Designing an antibody Fv against a bacterial ferredoxin

The target was a bacterial ferredoxin, one of a family of small iron-sulfur proteins that carry electrons.

Target sequence: MPFVIGEKCLGERYATCVEVCPVECIHPGQYQGQDFMIIDPEECIDCAVCKPECPVDAIFEDEEAPEEWIRINAELAPEFRNNPPVEPRPADDPPRREHAS

Starting Fv sequence: VH: EVQLVESGGGLVQPGGSLRLSCAASGFNLDFYDIHWVRQAPGKGLEWVAYILPIFDLTSYADSVKGRFTISADTSKNTAYLQMNSLRAEDTAVYYCARLLLPYSPEPNYALAYWGQGTLVTVSS VL: DIQMTQSPSSLSASVGDRVTITCRASQSIGNNLAWYQQKPGKAPKLLIYSASTLQSGVPSRFSGSRSGTDFTLTISSLQPEDFATYYCQQGDEDYRFTFGQGTKVEIK

Here is the predicted structure of the unmutated complex.
Amino acid sequence: MPFVIGEKCLGERYATCVEVCPVECIHPGQYQGQDFMIIDPEECIDCAVCKPECPVDAIFEDEEAPEEWIRINAELAPEFRNNPPVEPRPADDPPRREHAS
Amino acid sequence: EVQLVESGGGLVQPGGSLRLSCAASGFNLDFYDIHWVRQAPGKGLEWVAYILPIFDLTSYADSVKGRFTISADTSKNTAYLQMNSLRAEDTAVYYCARLLLPYSPEPNYALAYWGQGTLVTVSS
Amino acid sequence: DIQMTQSPSSLSASVGDRVTITCRASQSIGNNLAWYQQKPGKAPKLLIYSASTLQSGVPSRFSGSRSGTDFTLTISSLQPEDFATYYCQQGDEDYRFTFGQGTKVEIK
């Protein structure tokens, strides 16, 4: 049951989750023209250490994740895993977008 | 490789209707926005509409809102533009296009993938 | 909506000439600008995105730059295959894209 990065990451990409992932399965890229991150479902070991690191609460357990975002992480993973790493934003950097849901 | 192929253009009378198709290959259309951009003969480019099928999100240019409907059939990997109440000013080559997905330090909204276009002529 | 004012509307040039085309945005758009080339009977082809980033496969004689709301496409040494119409395009996350009216580059 891999973890999933959802909508609140779109346009934010804090990347604070990357350093804590023991298998380095979290990769940067762009989606819908905006900055995003995915968790590669084939590499994730379900350890949960990434979830509390996200300042905008964008990370879900598979069972709690919206189905669309489960599919998006899986679809984008092959392309994103080839991207160079990004420098994380400070965790206290304010969100760039309003997050209602 | 990403390919987009438009079809369904033709001659139609004012007030008529026409449905354009955009058949996608090399990617799963469900996950990506598809845009329609038109070009009247001898004129520039005009954005018309988009769809992001996975979320059923759509938007339309003011010039076509209420008359055109964009949709997708993900089982056929095809997007559609239903054009109703056609007017002479809708005469154009209609292209479907998709955003570029580059790795980049900042957002980008460029259209890297285009079909060949399909001509719609609205004439009495 | 944001208007893109492109100039000139046409120009005549010879092979080897340096060509510049400009677009002005009606308000700040950051680097959210793309340049396209279109030949008769063909779809537009992306040249430049994010104001200055060259698309893969586009010759290095093409370049883009920005000064405030003014954007420039430069062809450093015009080649025979560069005779075409060029468009700028702005867009952001709401996807209400707008294009400049085009610049036709003709052989002198």

The site combined a strand-and-turn segment at G29 to D35, a helical face from E68 to E79, and a loop bearing N83, P84 and V86. Binder residues are marked HC (heavy chain) or LC (light chain) and numbered sequentially along each chain; unmarked residues belong to the target. Initially, CDR-H1 and CDR-H2 lay against the helix, CDR-H3 reached Q30, G33 and the loop, and CDR-L3 met Q32. All structures and binding effects here were predicted by computation, and none was measured.

1. The first variant combined HC L57->R in CDR-H2 with HC S104->T in CDR-H3. The leucine had no lasting target contact, and the serine backbone hydrogen-bonded to Q30. The pair was predicted to bind more tightly and became the working design. HC R57 formed a hydrogen bond to Q32, while HC T104 kept the backbone bond and added another to Q30. Glutamine amides both donate and accept hydrogen bonds, so either new partner may have helped.

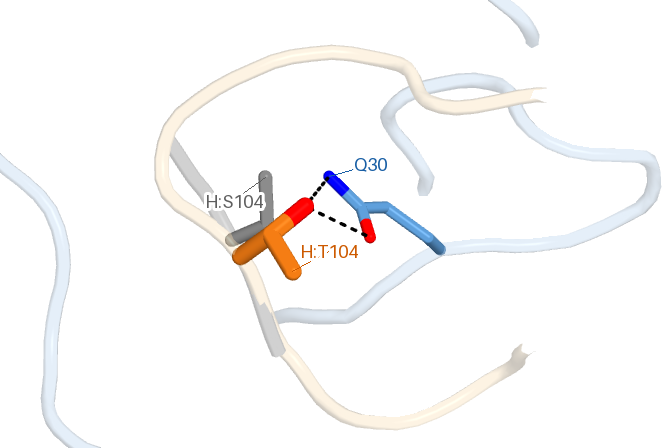
HC S104->T is shown beside Q30, with the old side chain in gray, the new one in orange and target residues in blue. In every panel, a dashed line is a polar contact in that particular model; the discussion ignores those that don't recur across predictions.

2. HC Y103->W and HC N108->H both changed CDR-H3. The tyrosine had rested against P28, G29, N83, P84 and V86, while the asparagine hydrogen-bonded to Q30 and, backbone to backbone, to G33. The calculation strongly disfavored this variant and could not place it reliably on the target. Both new side chains were bulkier, and either might have crowded the loop.

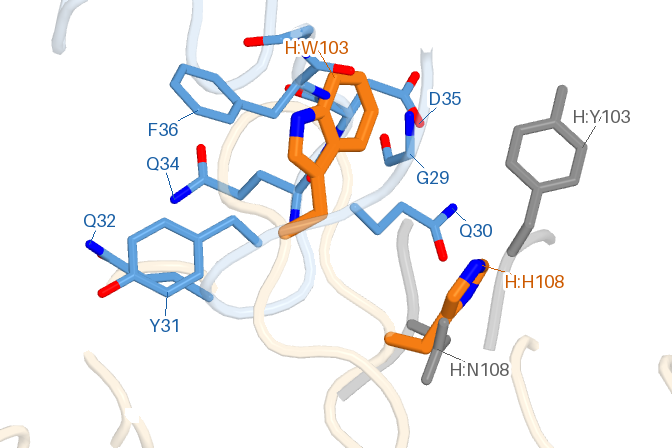
HC Y103->W and HC N108->H are overlaid on the earlier pose, near G29 to Q32 and Q34 to M37.

3. HC L101->D and HC T104->P replaced a CDR-H3 leucine that grazed Q30, Q32 and E79 and the threonine bonded to Q30. This variant underperformed badly in silico, and its position was uncertain. Proline lacks both threonine's hydroxyl and a backbone NH, so it may have undone the pairing with Q30. Aspartate could also have been repelled by E79.

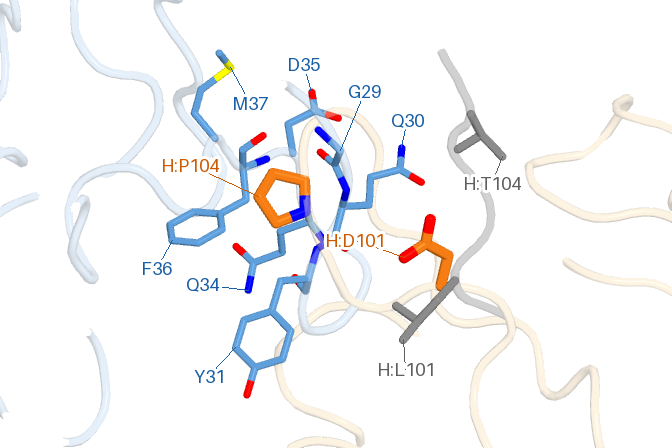
HC T104->P and HC L101->D are superimposed on the earlier pose, near G29, Q30, Y31, Q34 and D35.

4. HC L101->K changed the same lightly contacting leucine, and HC Y109->S changed a CDR-H3 tyrosine lying against G33. The result was far inferior by the score, with no dependable binding geometry. Glycine leaves its backbone exposed to a flat ring, a cover that serine could not supply. Neither charge had now succeeded at HC 101, although each had come with a second replacement.

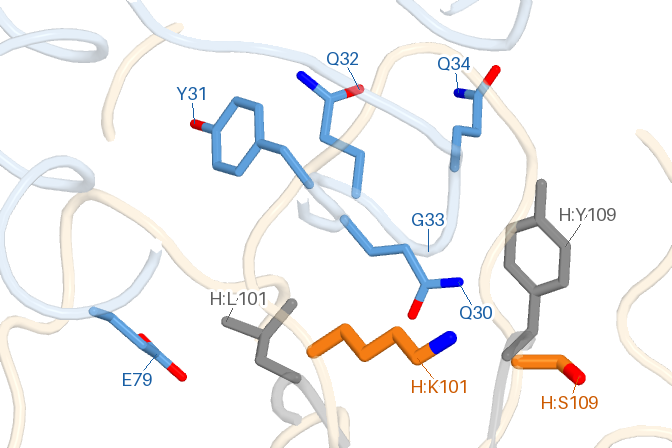
HC L101->K and HC Y109->S are placed on the earlier pose, beside Q30 to Q34 and E79.

5. HC P105->Q in CDR-H3 was paired with LC Y95->L in CDR-L3. The proline had only brushed R13, Q30 and D35, whereas the tyrosine lay against Q32 and hydrogen-bonded to its backbone. Binding was predicted to be much weaker, and no credible arrangement emerged. Leucine could not reproduce the tyrosine's side-chain hydrogen bond, and losing proline may have loosened CDR-H3.

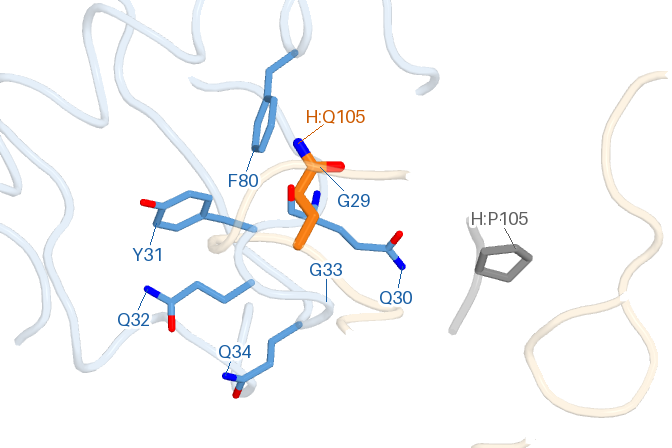
HC P105->Q is overlaid on the earlier pose, near G29 to Q34 and F80.

6. HC F55->I and HC Y109->D replaced the CDR-H2 ring nestled against E68, W69 and I72 and the CDR-H3 ring over G33. The calculation heavily disfavored the pair and left its placement unresolved. Branched isoleucine may have fitted the helix less well than a flat ring, while aspartate brought negative charge toward an already acidic protein.

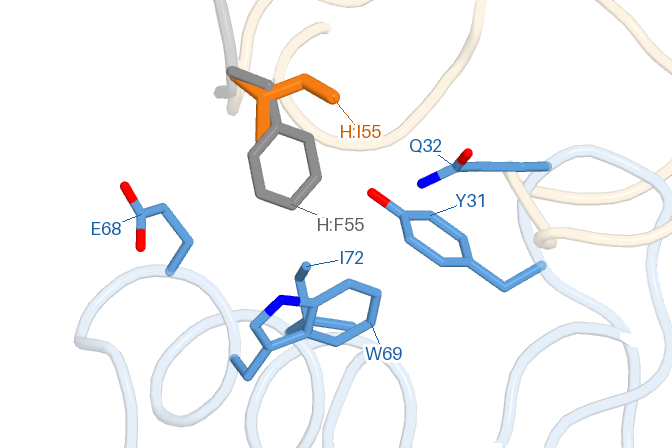
HC F55->I is superimposed on the earlier pose, beside Y31, Q32, E68, W69 and I72.

7. HC Y103->F and HC P107->N both lay in CDR-H3. The tyrosine had spanned P28, G29 and the loop around P84, and the proline had lightly touched Q30, G33, Q34 and D35. This variant was predicted to bind far more weakly and could not be positioned with confidence. The tyrosine hydroxyl, the proline's rigidity or both may have mattered.

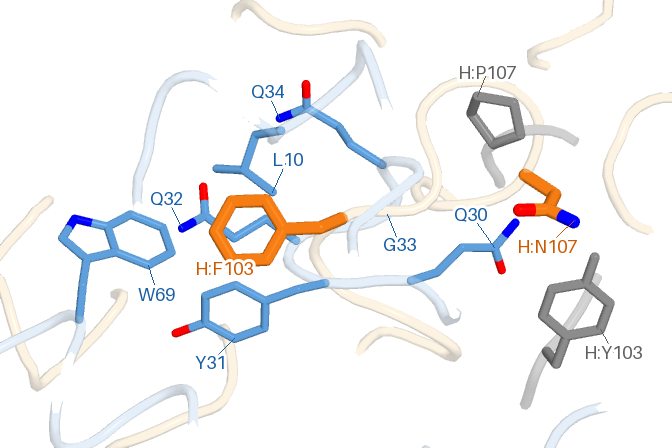
HC Y103->F and HC P107->N are laid onto the earlier pose, near L10, Q30 to Q34 and W69.

8. HC Y109->L and LC Y95->N replaced the tyrosine over G33 and the one bonded to the Q32 backbone. The variant underperformed in silico, though less severely than the preceding ones. HC L109 only skimmed Q32 and G33, and LC N95 made no persistent contact. Elsewhere, HC Y32 gained a hydrogen bond to E75 and HC Y103 lost contact with G29. The smaller side chains probably left the turn poorly covered.

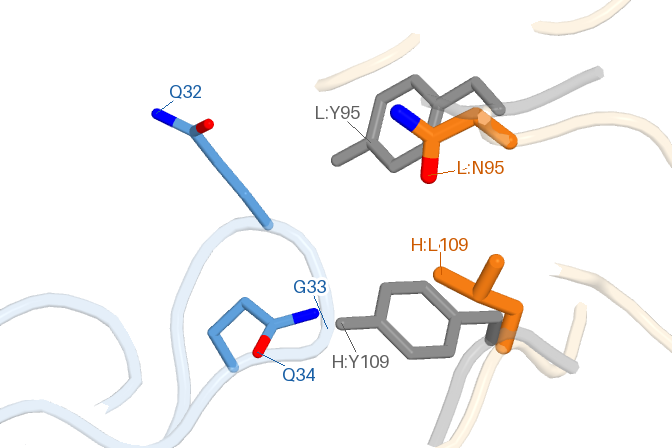
HC Y109->L and LC Y95->N are shown with Q32, G33 and Q34.

9. HC E106->G altered a CDR-H3 residue whose backbone hydrogen-bonded to Q30. This single replacement was far inferior by the score and yielded no trustworthy model of the complex. Glycine retains the atoms needed for that bond, so the old contact alone did not explain the loss. Added flexibility may have disturbed the loop's shape.

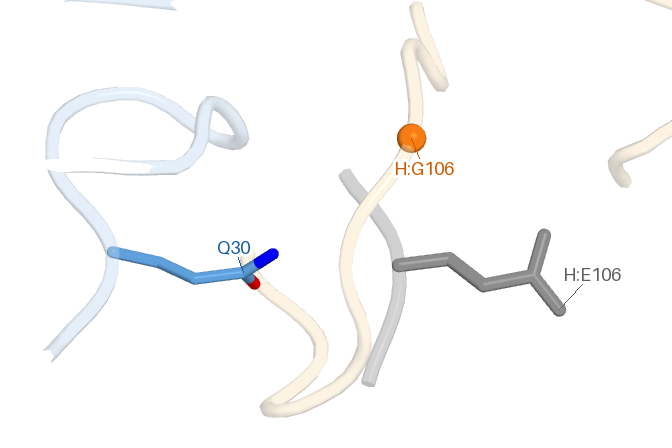
HC E106->G is shown next to Q30.

10. HC D30->E lengthened a CDR-H1 side chain that formed a salt bridge with R71. The calculation favored it, and it was carried into the working design. The salt bridge remained, while HC I54 lost a contact with R71. The extra methylene may have let the charges meet more comfortably, although no new contact accounted for the gain.

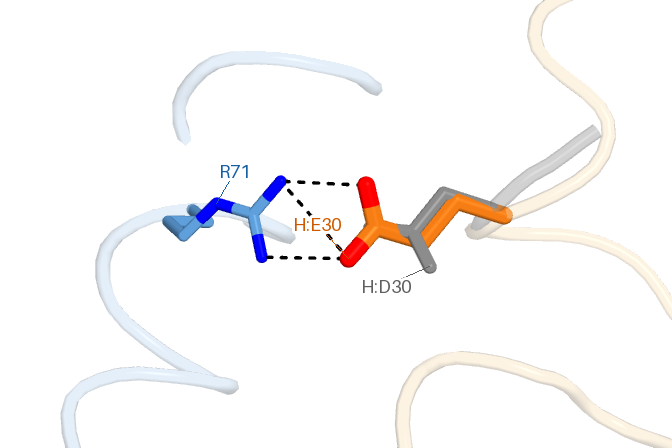
HC D30->E is shown with R71.

11. HC F55->Y added a hydroxyl to the CDR-H2 ring set against E68, W69 and I72. The variant was predicted to bind much more weakly, and where it would sit was unclear. With no other replacement present, the loss could be traced to this position. The patch probably suited a flat, nonpolar ring and offered little room or bonding for a hydroxyl.

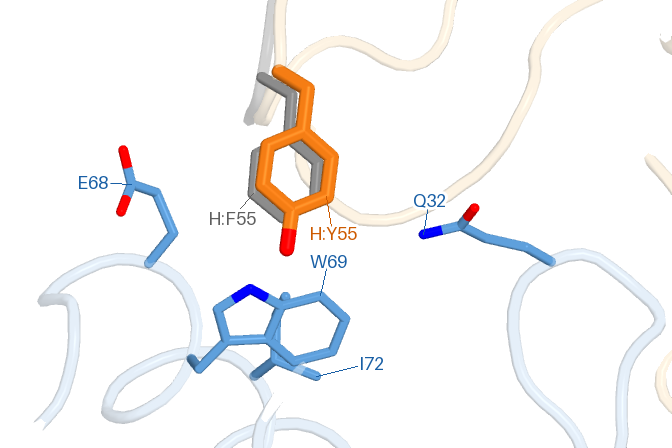
HC F55->Y is overlaid on the earlier pose, beside Q32, E68, W69 and I72.

12. HC Y32->I changed a CDR-H1 tyrosine touching L76, and HC F55->E changed the ring against E68, W69 and I72. The pair underperformed by a wide margin in silico, without settling into a reliable position. Glutamate would have put charge on a hydrophobic patch beside acidic E68, a plausible cause, though losing the tyrosine may also have contributed.

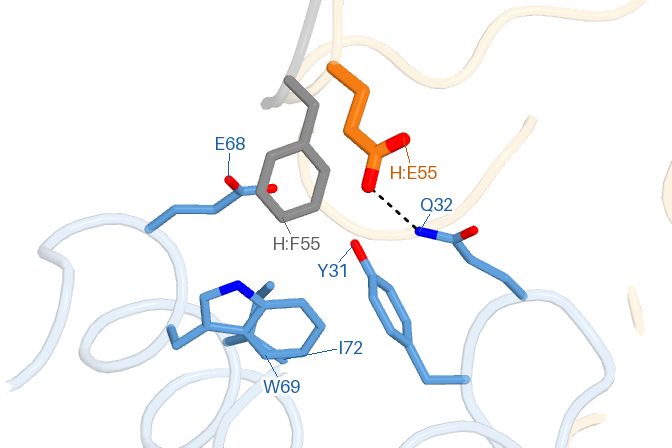
HC F55->E is shown with Y31, Q32, E68, W69 and I72.

13. HC P102->G and HC Y109->F changed a CDR-H3 proline that grazed Q30 and the tyrosine that by now covered G33 and Q34. The variant was superior by the score, and both replacements entered the working design. The HC G102 backbone hydrogen-bonded to E79, and HC F109 kept both contacts. HC Y32 also gained packing against Y31 and E75, as did HC L99 against Q32. Glycine probably freed the backbone to meet E79 while phenylalanine preserved the flat cover, but their contributions were not separated.

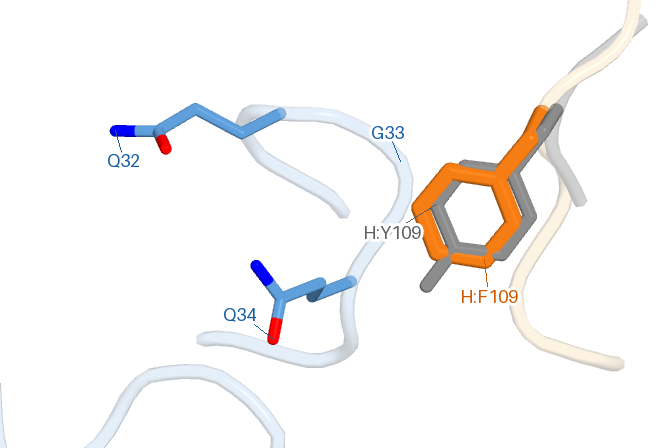
HC Y109->F is shown beside Q32, G33 and Q34.

14. HC I54->Q replaced a CDR-H2 side chain resting on E68 and I72. The calculation strongly disfavored it. Glutamine kept both contacts and added a hydrogen bond to the E68 backbone, while HC Y32 lost contact with Y31. The new bond apparently did not repay the cost of partly burying a polar amide where a hydrophobic group had been.

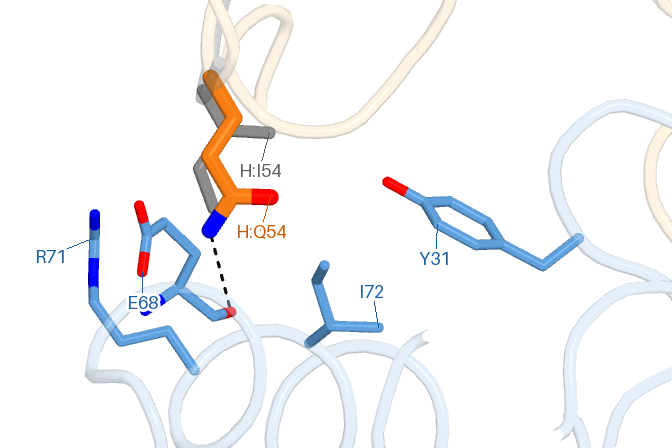
HC I54->Q is shown with Y31, E68, R71 and I72.

15. HC L52->F and HC F109->M changed the CDR-H2 leucine against Q32 and the CDR-H3 ring over G33 and Q34. Predicted binding was much weaker. HC F52 touched both Y31 and Q32, HC M109 lay against Q32 and G33 but no longer Q34, and LC E93 also lost contact with Q34. Crowding by the new ring or poorer coverage by methionine could have been responsible.

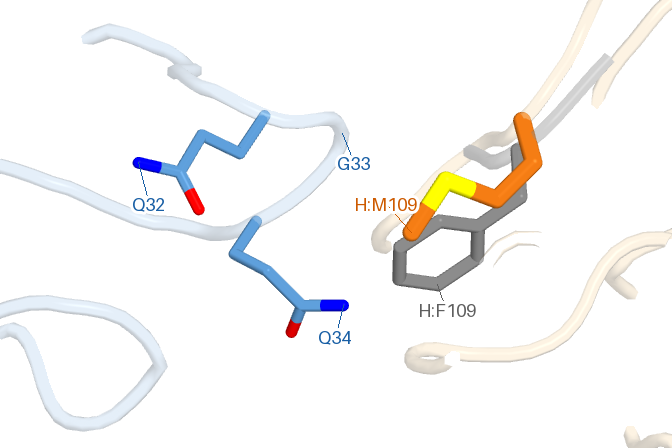
HC F109->M is shown beside Q32, G33 and Q34.

Variant 13 was the best design overall, carrying HC D30->E, L57->R, P102->G, S104->T and Y109->F with an unchanged light chain. It was predicted to bind far more tightly than the starting Fv, and its interface was modelled with confidence.

Final Fv sequence: VH: EVQLVESGGGLVQPGGSLRLSCAASGFNLEFYDIHWVRQAPGKGLEWVAYILPIFDRTSYADSVKGRFTISADTSKNTAYLQMNSLRAEDTAVYYCARLLLGYTPEPNFALAYWGQGTLVTVSS VL: DIQMTQSPSSLSASVGDRVTITCRASQSIGNNLAWYQQKPGKAPKLLIYSASTLQSGVPSRFSGSRSGTDFTLTISSLQPEDFATYYCQQGDEDYRFTFGQGTKVEIK

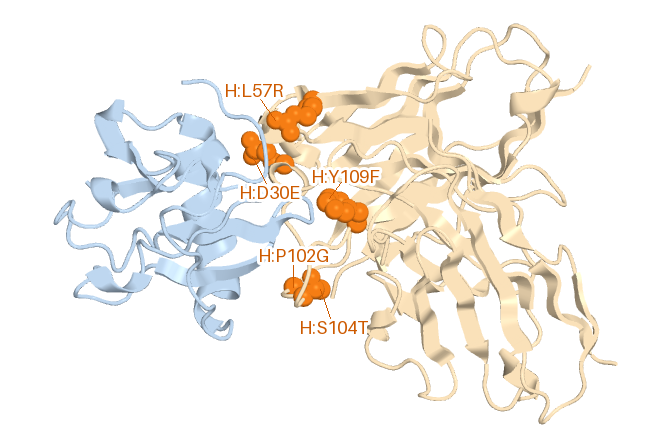
The whole final complex is shown with the target in pale blue, the binder in pale orange and side chains that differ from the start as orange spheres.

On the target's helix, the predictions favored hydrophobic side chains with polar contacts alongside: HC I54 and HC F55 against the patch around I72, glutamate at HC 30 for R71, and glycine at HC 102 bonding to E79. The aromatic HC F31 and HC Y32 completed this face.

Along Q30 to Q34, the preferred design offered hydrogen-bond partners and flat rings. HC T104 met Q30, HC R57 and LC Y95 met Q32, the HC N108 backbone paired with G33, and an aromatic ring at HC 109 covered the turn. HC Y103 reached N83 and P84.

The clearest things to avoid, each disfavored on its own, were glutamine at HC 54, tyrosine at HC 55 and glycine at HC 106. Evidence from paired replacements argued less firmly against charge at HC 101, nonaromatic residues at HC 109 or LC 95, changes to HC Y103, and removing HC P105 or HC P107.